Minibinder design against an RloB domain-containing protein

The surface covered by the binder is a patch of helices, short strands and loops on an RloB domain-containing protein from Actinomycetes. Methionines and other nonpolar residues lie there among arginines and aspartates. All structures and binding effects described here come from computation, with no experimental measurement.

Target sequence: MPRDRRRASTSLKRKVAVRGPRKTVVVFCEGRRSEPEYLEALKREPDVKDAAAVDLRIERRATGSVPLTLVRLAIDARERSEREEGEIDEFWCVFDVEWPENHPNLREAMDLAARHGIRLAVSNPCFELWLVLHFRDCRAWLDNDAARRLRRACDGQVDKGVAGGSYMMGRHLAVERAAVLDRMHMRNAVMFPHDNPSSGMHRLVTAVSPQAL

Starting binder, a 63-residue helical minibinder: MDKEEKLFEALYEQLFIYDGIDIKDLNKDTLREFLDYFGFDLDKFDDEILDRIFEYFEKERKR

Structure prediction before any mutation:
Amino acid sequence: MPRDRRRASTSLKRKVAVRGPRKTVVVFCEGRRSEPEYLEALKREPDVKDAAAVDLRIERRATGSVPLTLVRLAIDARERSEREEGEIDEFWCVFDVEWPENHPNLREAMDLAARHGIRLAVSNPCFELWLVLHFRDCRAWLDNDAARRLRRACDGQVDKGVAGGSYMMGRHLAVERAAVLDRMHMRNAVMFPHDNPSSGMHRLVTAVSPQAL
Amino acid sequence: MDKEEKLFEALYEQLFIYDGIDIKDLNKDTLREFLDYFGFDLDKFDDEILDRIFEYFEKERKR
């Protein structure tokens, strides 16, 4: 009895909310396959797709670029968008730190992004660490090869890209696990790029999924 | 560099460089929220320490 009345009220409010302004988020990915596939799967989730509050755009023209070049491409796109479309709400770059040898010019890329309002989702050592967090905790230091091996152990032996929705059920746990890593490194005053392991992907996921319960 | 300075540097990089927080949105209450999020014991961050953190942030932004 009480639930029928609440259903009708909730339905009317959702119809009105659909007509509100949209938040637009443009993402530039370093990776060619896993990162874009993950974000496309995220885009298709009901709490992202049906909310109508966020328009997630995935830019692929910059794939393969080193972090500093990726950030510069995002800055150029932001400036062009301001001239042609009005203001896009957020521009993001997704890239890796990499170990044992870091990407070049990581500090410069971070500083440049901050000066130009480009948000970063940086994975340390690499995006595979973010994928691992969908299945388990990961707190010990590891290099790229170790992260790749651990990811394969978690999601099977077939080396495929992110299969779209296969990770989406675990994404809320991944967000929590990444936040635990942030807290661990901050308490120890461990700074970039030595904050291994970590991933900023939880910030991007939260930015495009504002009602993640 | 002592432990306090290392902490202030790490906070600055996390908030302004990595997270891109606008300084206009930062005050003592929101700084306490960030410290709480990172799991710090807020009883150890009295107003004098918070003032030193903001002083450090202002210095770093002017560089």

The starting binder cannot be placed on the target with confidence. It serves as the first reference, meaning the best design so far, from which each candidate is made and against which it is judged. Mutations always refer to the binder.

Leu7Gln, in helix 1, has a positive predicted binding outlook. The binder now takes a defined position, with Gln7 hydrogen bonding to the backbone of target Met186. Leucine's side chain cannot make that bond, so the amide may help anchor the helix. This candidate becomes the reference.

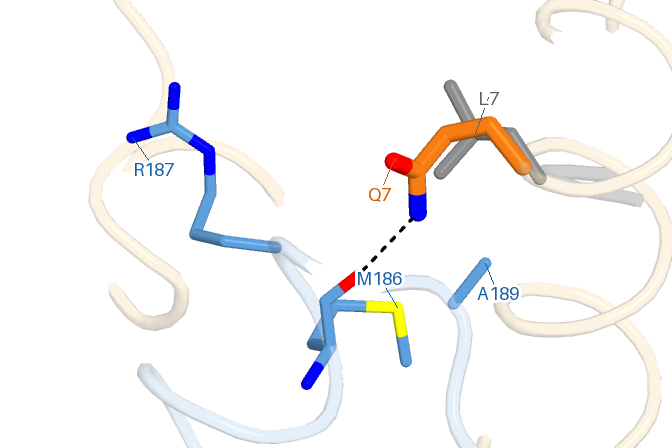
Leu7Gln beside target Met186, Arg187 and Ala189, with the old side chain gray, the new one orange and target residues blue. Throughout, dashed lines are the polar contacts of just the one model drawn; only those that persist from model to model count as bonds in the text.

For Ala10Val, the computed verdict is strongly destabilizing for binding. Ala10, in helix 1, nestles against target Met186, Ala189 and Met191, and with valine the model finds no dependable arrangement. A branched side chain may fit this spot less well, and valine also favors helices less than alanine does.

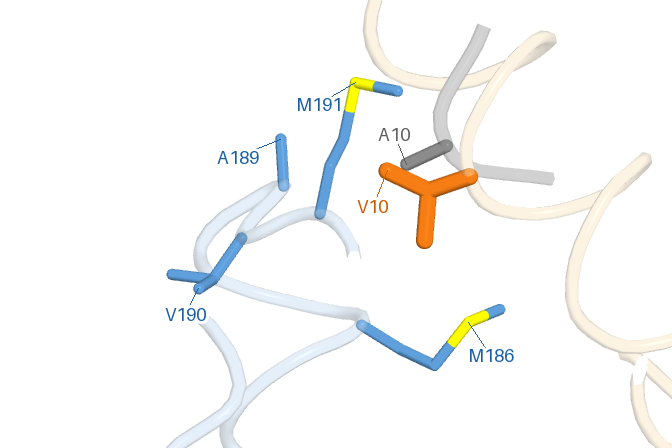
Ala10Val with target Met186, Ala189, Val190 and Met191.

Modelling Phe38Tyr suggests much poorer binding. Phe38, in helix 2, rests against target Asp182 and Met186, whereas the tyrosine version has no reliable placement. The added hydroxyl may be hard to accommodate there.

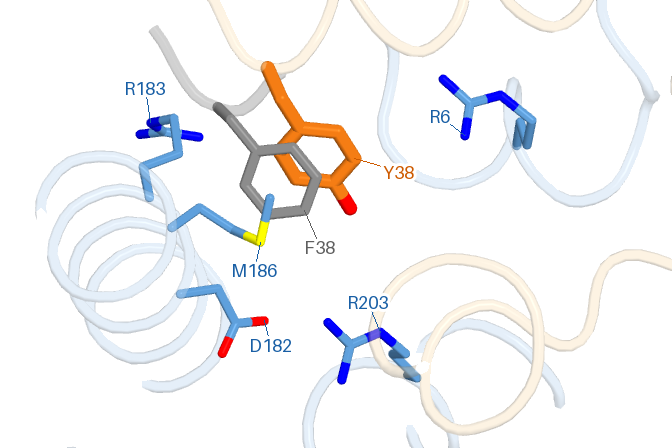
Phe38Tyr near target Asp182, Arg183 and Met186.

Upon Tyr18Ala, the complex is predicted to form less readily. Tyr18, in helix 1, lies against target Met110 and Val122 and hydrogen bonds to the Val122 backbone. Alanine lacks both ring and hydroxyl, which plausibly explains why the binder's position becomes uncertain.

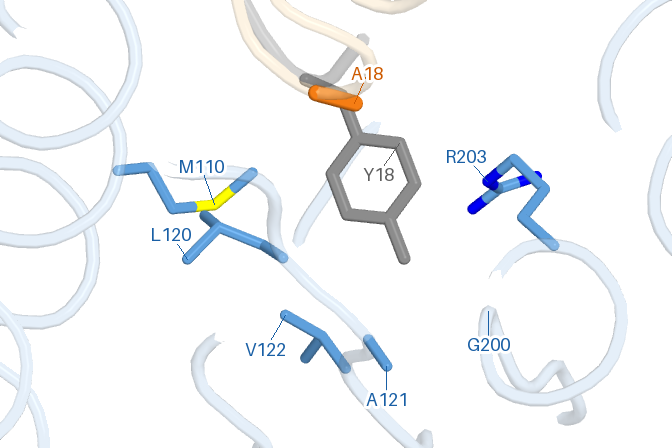
Tyr18Ala with target Met110, Leu120, Val122 and Arg203.

The predicted outlook for Gly20Met is positive. Gly20, in the loop after helix 1, has no lasting contact, while methionine reaches target Arg203, and the extra contact surface probably helps. Binder Glu13 also gains a hydrogen bond to the target Phe192 backbone, Gln14 gains one to target Arg203, and Asp19 trades its salt bridge with Arg203 for contact with target Arg119. Binder Tyr37 and Gly39 lose their links to target Asp182 and Arg187, respectively. Met20 is carried forward.

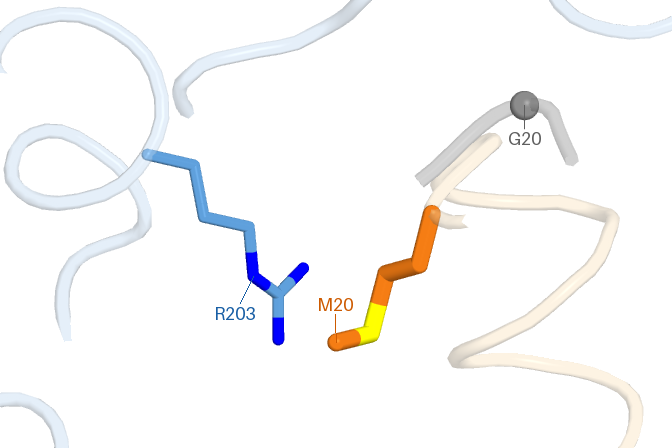
Gly20Met beside target Arg203, with the old binder laid onto the new pose.

Gln7Asp is computed to be strongly destabilizing for binding. The hydrogen bond to the target Met186 backbone disappears, and Asp7 only grazes Met186 and Ala189. Aspartate is shorter and, when charged, cannot donate a hydrogen bond, so both reach and a donor seem to matter. Losses elsewhere include the salt bridge from binder Glu13 to target Arg107.

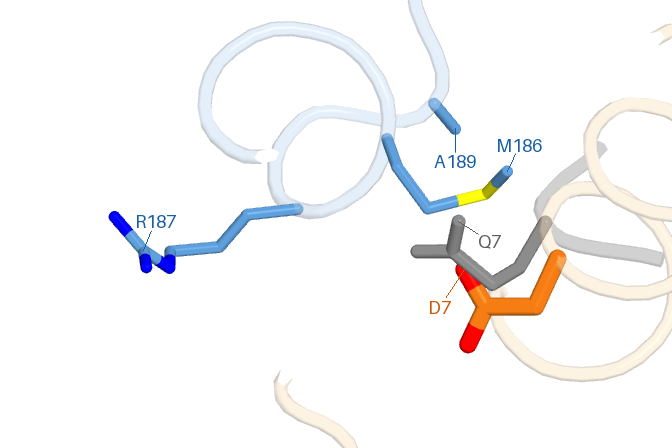
Gln7Asp with target Met186, Arg187 and Ala189.

Glu9Gln + Leu11His is predicted to give far weaker binding. In helix 1, Glu9 leans on target Met191 and Leu11 on target Met186, and after the change no trustworthy complex emerges. A polar histidine may suit the methionine less than leucine does, but the two mutations cannot be separated.

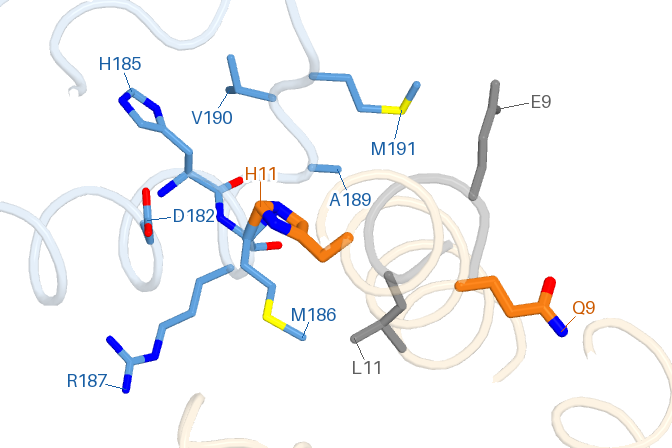
Glu9Gln + Leu11His near target Met186, Ala189 and Met191.

With Glu58Asp, the complex is expected to form about as readily. Neither side chain at this helix 3 position keeps contact with the target, and the charge is conserved. The reference retains Glu58.

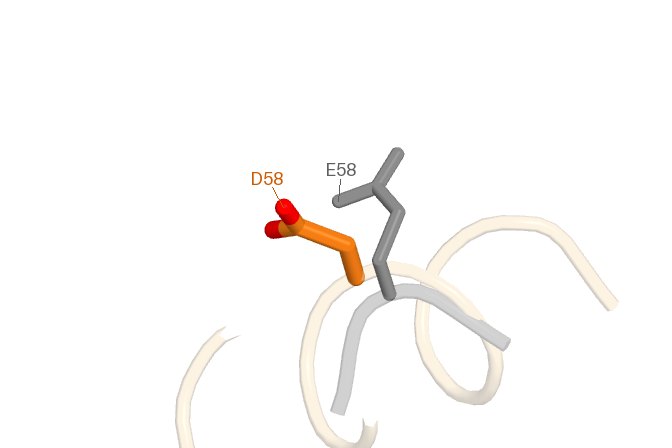
Glu58Asp, with no target residue close enough to draw.

Ile17Tyr + Lys28Tyr has a favorable predicted outlook. Ile17, in helix 1, touches only target Met110, while Tyr17 extends across Met110, Asp111 and Ala114 and hydrogen bonds to Asp111. A ring tipped with a hydroxyl suits such a mix of nonpolar and acidic surface. Position 28, in helix 2, stays out of regular contact. The binder shifts, restoring Tyr37 against target Asp182 but losing contacts from Gln14, Tyr18 and Asp19 to target Arg203, Val122 and Arg119, respectively. Tyr17 offers the more visible explanation, though neither mutation is tested alone. Both enter the reference.

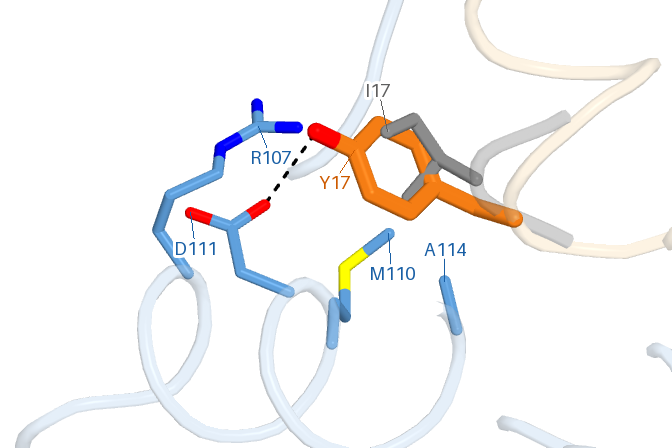
Ile17Tyr with target Arg107, Met110, Asp111 and Ala114, the old binder laid onto the new pose.

The computed verdict on Ala10Val + Glu13Gln is destabilizing for binding. Val10 keeps alanine's partners, target Met186, Ala189 and Met191. Gln13, also in helix 1, loses the salt bridge to target Arg107 but keeps its Met191 contact and Phe192 backbone bond, and adds contact with Met110 and Phe192. The binder moves, separating Gln14 from target Met186 and loosening Tyr17 at target Asp111. This pair alone cannot show which mutation is costly.

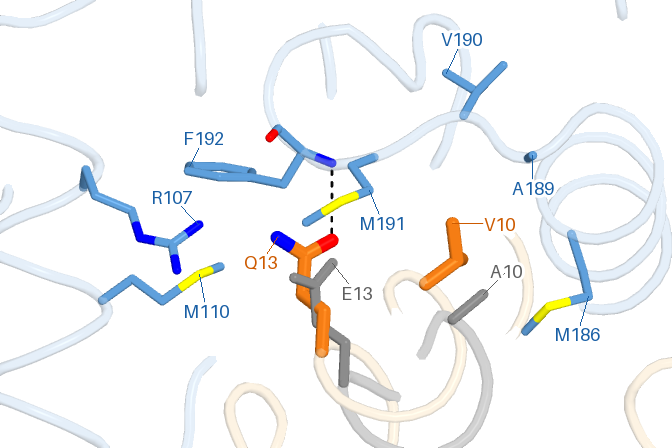
Ala10Val + Glu13Gln with target Arg107, Met110, Met186, Ala189, Met191 and Phe192.

Modelling Lys62Ala suggests essentially unchanged binding. The binder's position shifts, but neither lysine nor alanine at this end of helix 3 engages the target. Lys62 stays.

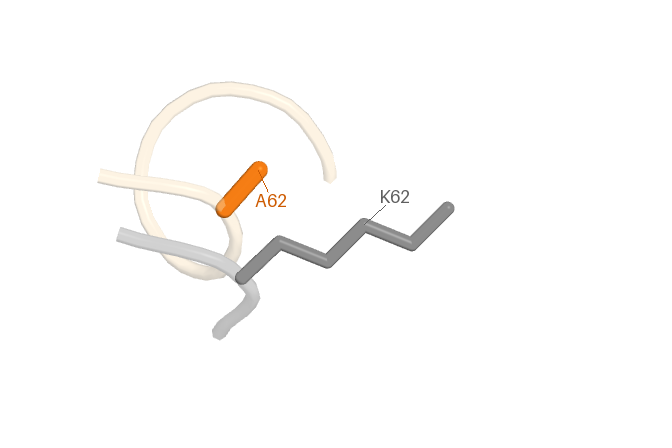
Lys62Ala, with no target residue near enough to be shown.

Upon Glu13Gln alone, the complex is predicted to form about as readily. The salt bridge to target Arg107 goes, yet glutamine still touches target Met191 and bonds to the Phe192 backbone. The binder shifts and Tyr17 leaves target Ala114. The charge therefore appears dispensable, pointing to valine as the likelier problem in the earlier pair. The reference keeps Glu13.

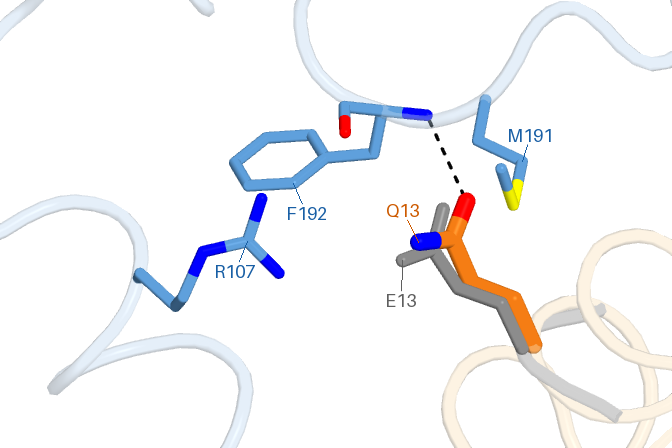
Glu13Gln with target Arg107, Met191 and Phe192.

The predicted outlook for Asp25Thr + Leu26Met is strongly negative. These residues, in the loop before helix 2, have no persistent target contact before or after. Binder Tyr18 nevertheless loses target Leu120, and Tyr37 its close fit against target Asp182. Direct contacts do not explain this, though the loop may help position the helices.

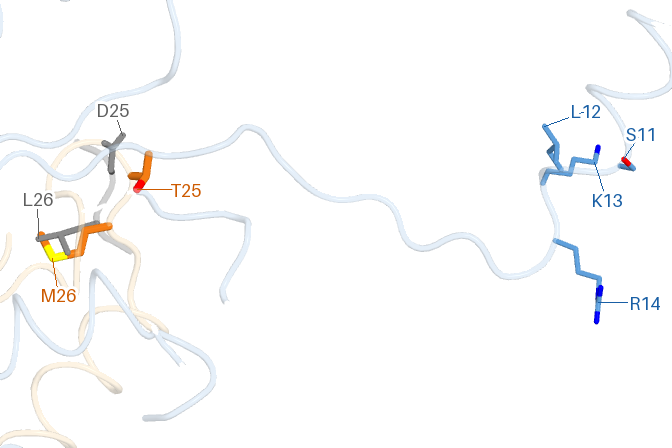
Asp25Thr + Leu26Met with target Ser11, Leu12, Lys13 and Arg14.

Ala10Val alone, on the current reference, is computed to be destabilizing for binding. This time the complex holds, with valine against the same target Met186, Ala189 and Met191. Binder Gln14 moves off Met186 and bonds to target Arg203, and Lys3 and Asp19 gain hydrogen bonds too, yet these do not compensate. Every candidate carrying Val10 fares worse, which suggests that a small residue seats the helix better.

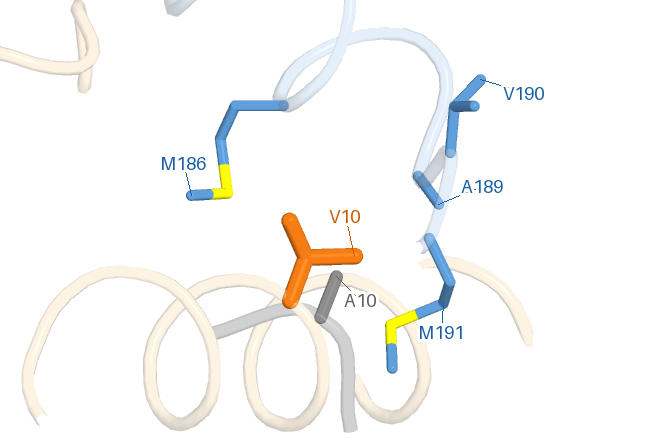
Ala10Val among target Met186, Ala189, Val190 and Met191.

Modelling Glu9Met + Asp25Leu suggests much poorer binding. Glu9 had touched target Met191, while Asp25 had no regular partner, and the new binder cannot be reliably placed. Both mutations swap an acid for a nonpolar group, which might weaken attraction to this arginine-rich target or disturb the binder's fold. Their shares are unknown.

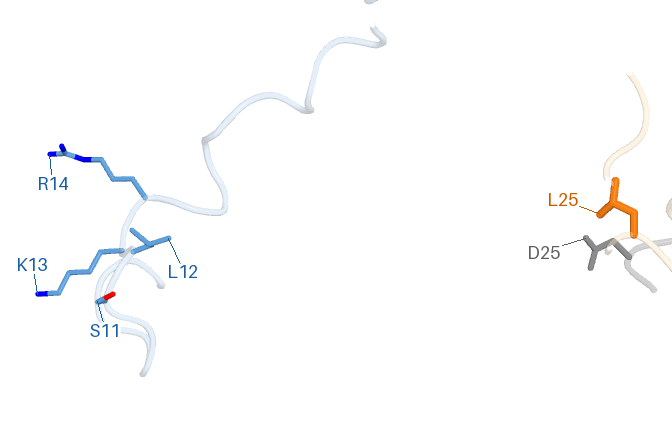
Asp25Leu with target Ser11, Leu12, Lys13 and Arg14.

With Tyr28Phe, the complex is expected to form less readily. Tyr28 has no sustained target contact, whereas Phe28 just brushes target Arg5 as the binder shifts. The contacts leave the cost of removing the hydroxyl unexplained, a further reason not to credit Tyr17 alone for the earlier gain.

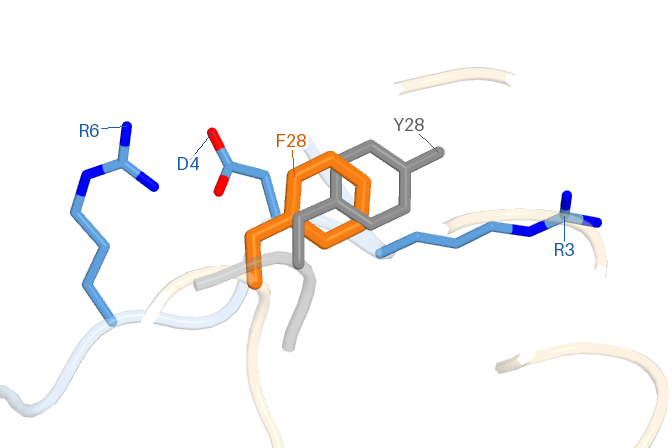
Tyr28Phe with target Arg3, Asp4 and Arg6.

Phe16Val + Phe38Met has a strongly negative predicted outlook. Phe16, in helix 1, only skims target Ala114, while Phe38 sits against target Asp182 and Met186. Without the two rings, no dependable complex is found. Together with Phe38Tyr, this is consistent with position 38 preferring a plain aromatic ring, although losing Phe16 could also unsettle the binder's core.

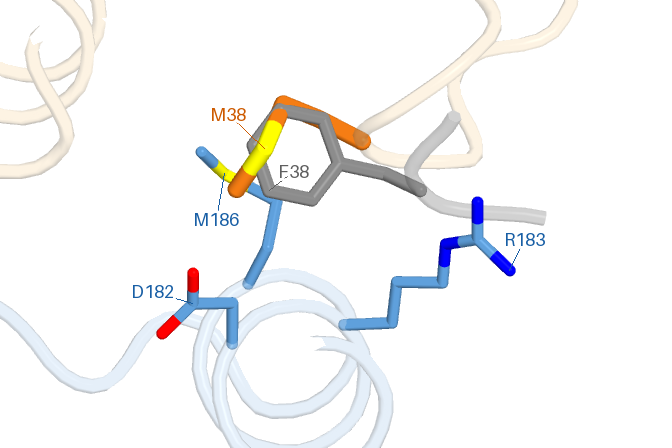
Phe38Met with target Asp182, Arg183 and Met186.

The best design overall carries Leu7Gln + Ile17Tyr + Gly20Met + Lys28Tyr. It is predicted to bind far better than the start, and its interface is modelled with confidence.

Final binder: MDKEEKQFEALYEQLFYYDMIDIKDLNYDTLREFLDYFGFDLDKFDDEILDRIFEYFEKERKR

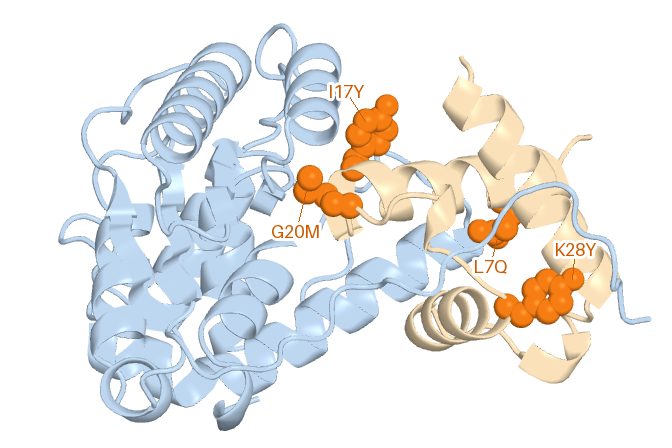
The final complex, with the target pale blue, the binder pale orange and the side chains that differ from the start as orange spheres.

The predictions favor a binder that surrounds target Met186 and covers neighboring Ala189 and Met191. That means a long hydrogen bond donor at binder position 7, a small alanine at 10 and phenylalanine at 38. Leu11, Gln14 and Phe40 complete the contact with Met186, while Lys6 meets Ala189 and Glu9 meets Met191. Position 13 accepts glutamate or glutamine, both of which bond to the target Phe192 backbone.

Across the rest of the site, the favored design uses large side chains. Binder Tyr17 covers target Met110 and Ala114 and bonds to Asp111, and Tyr18 lies against target Met110, Leu120 and Arg203. Binder Met20 ends up against target Gly117, Ile118 and Arg119. Binder Tyr37, never mutated here, touches target Ala179 and hydrogen bonds to Asp182, His202 and, through its backbone, Arg183.

On the binder, the predictions argue against Asp7, Val10, Ala18, Phe28 and Tyr38. Changes at 9, 11, 16, 25 and 26, and methionine at 38, also fare poorly, though only in pairs. The helix 3 mutations at 58 and 62 make little predicted difference, but the results at 25, 26 and 28 warn against assuming that a residue without target contacts is free to change.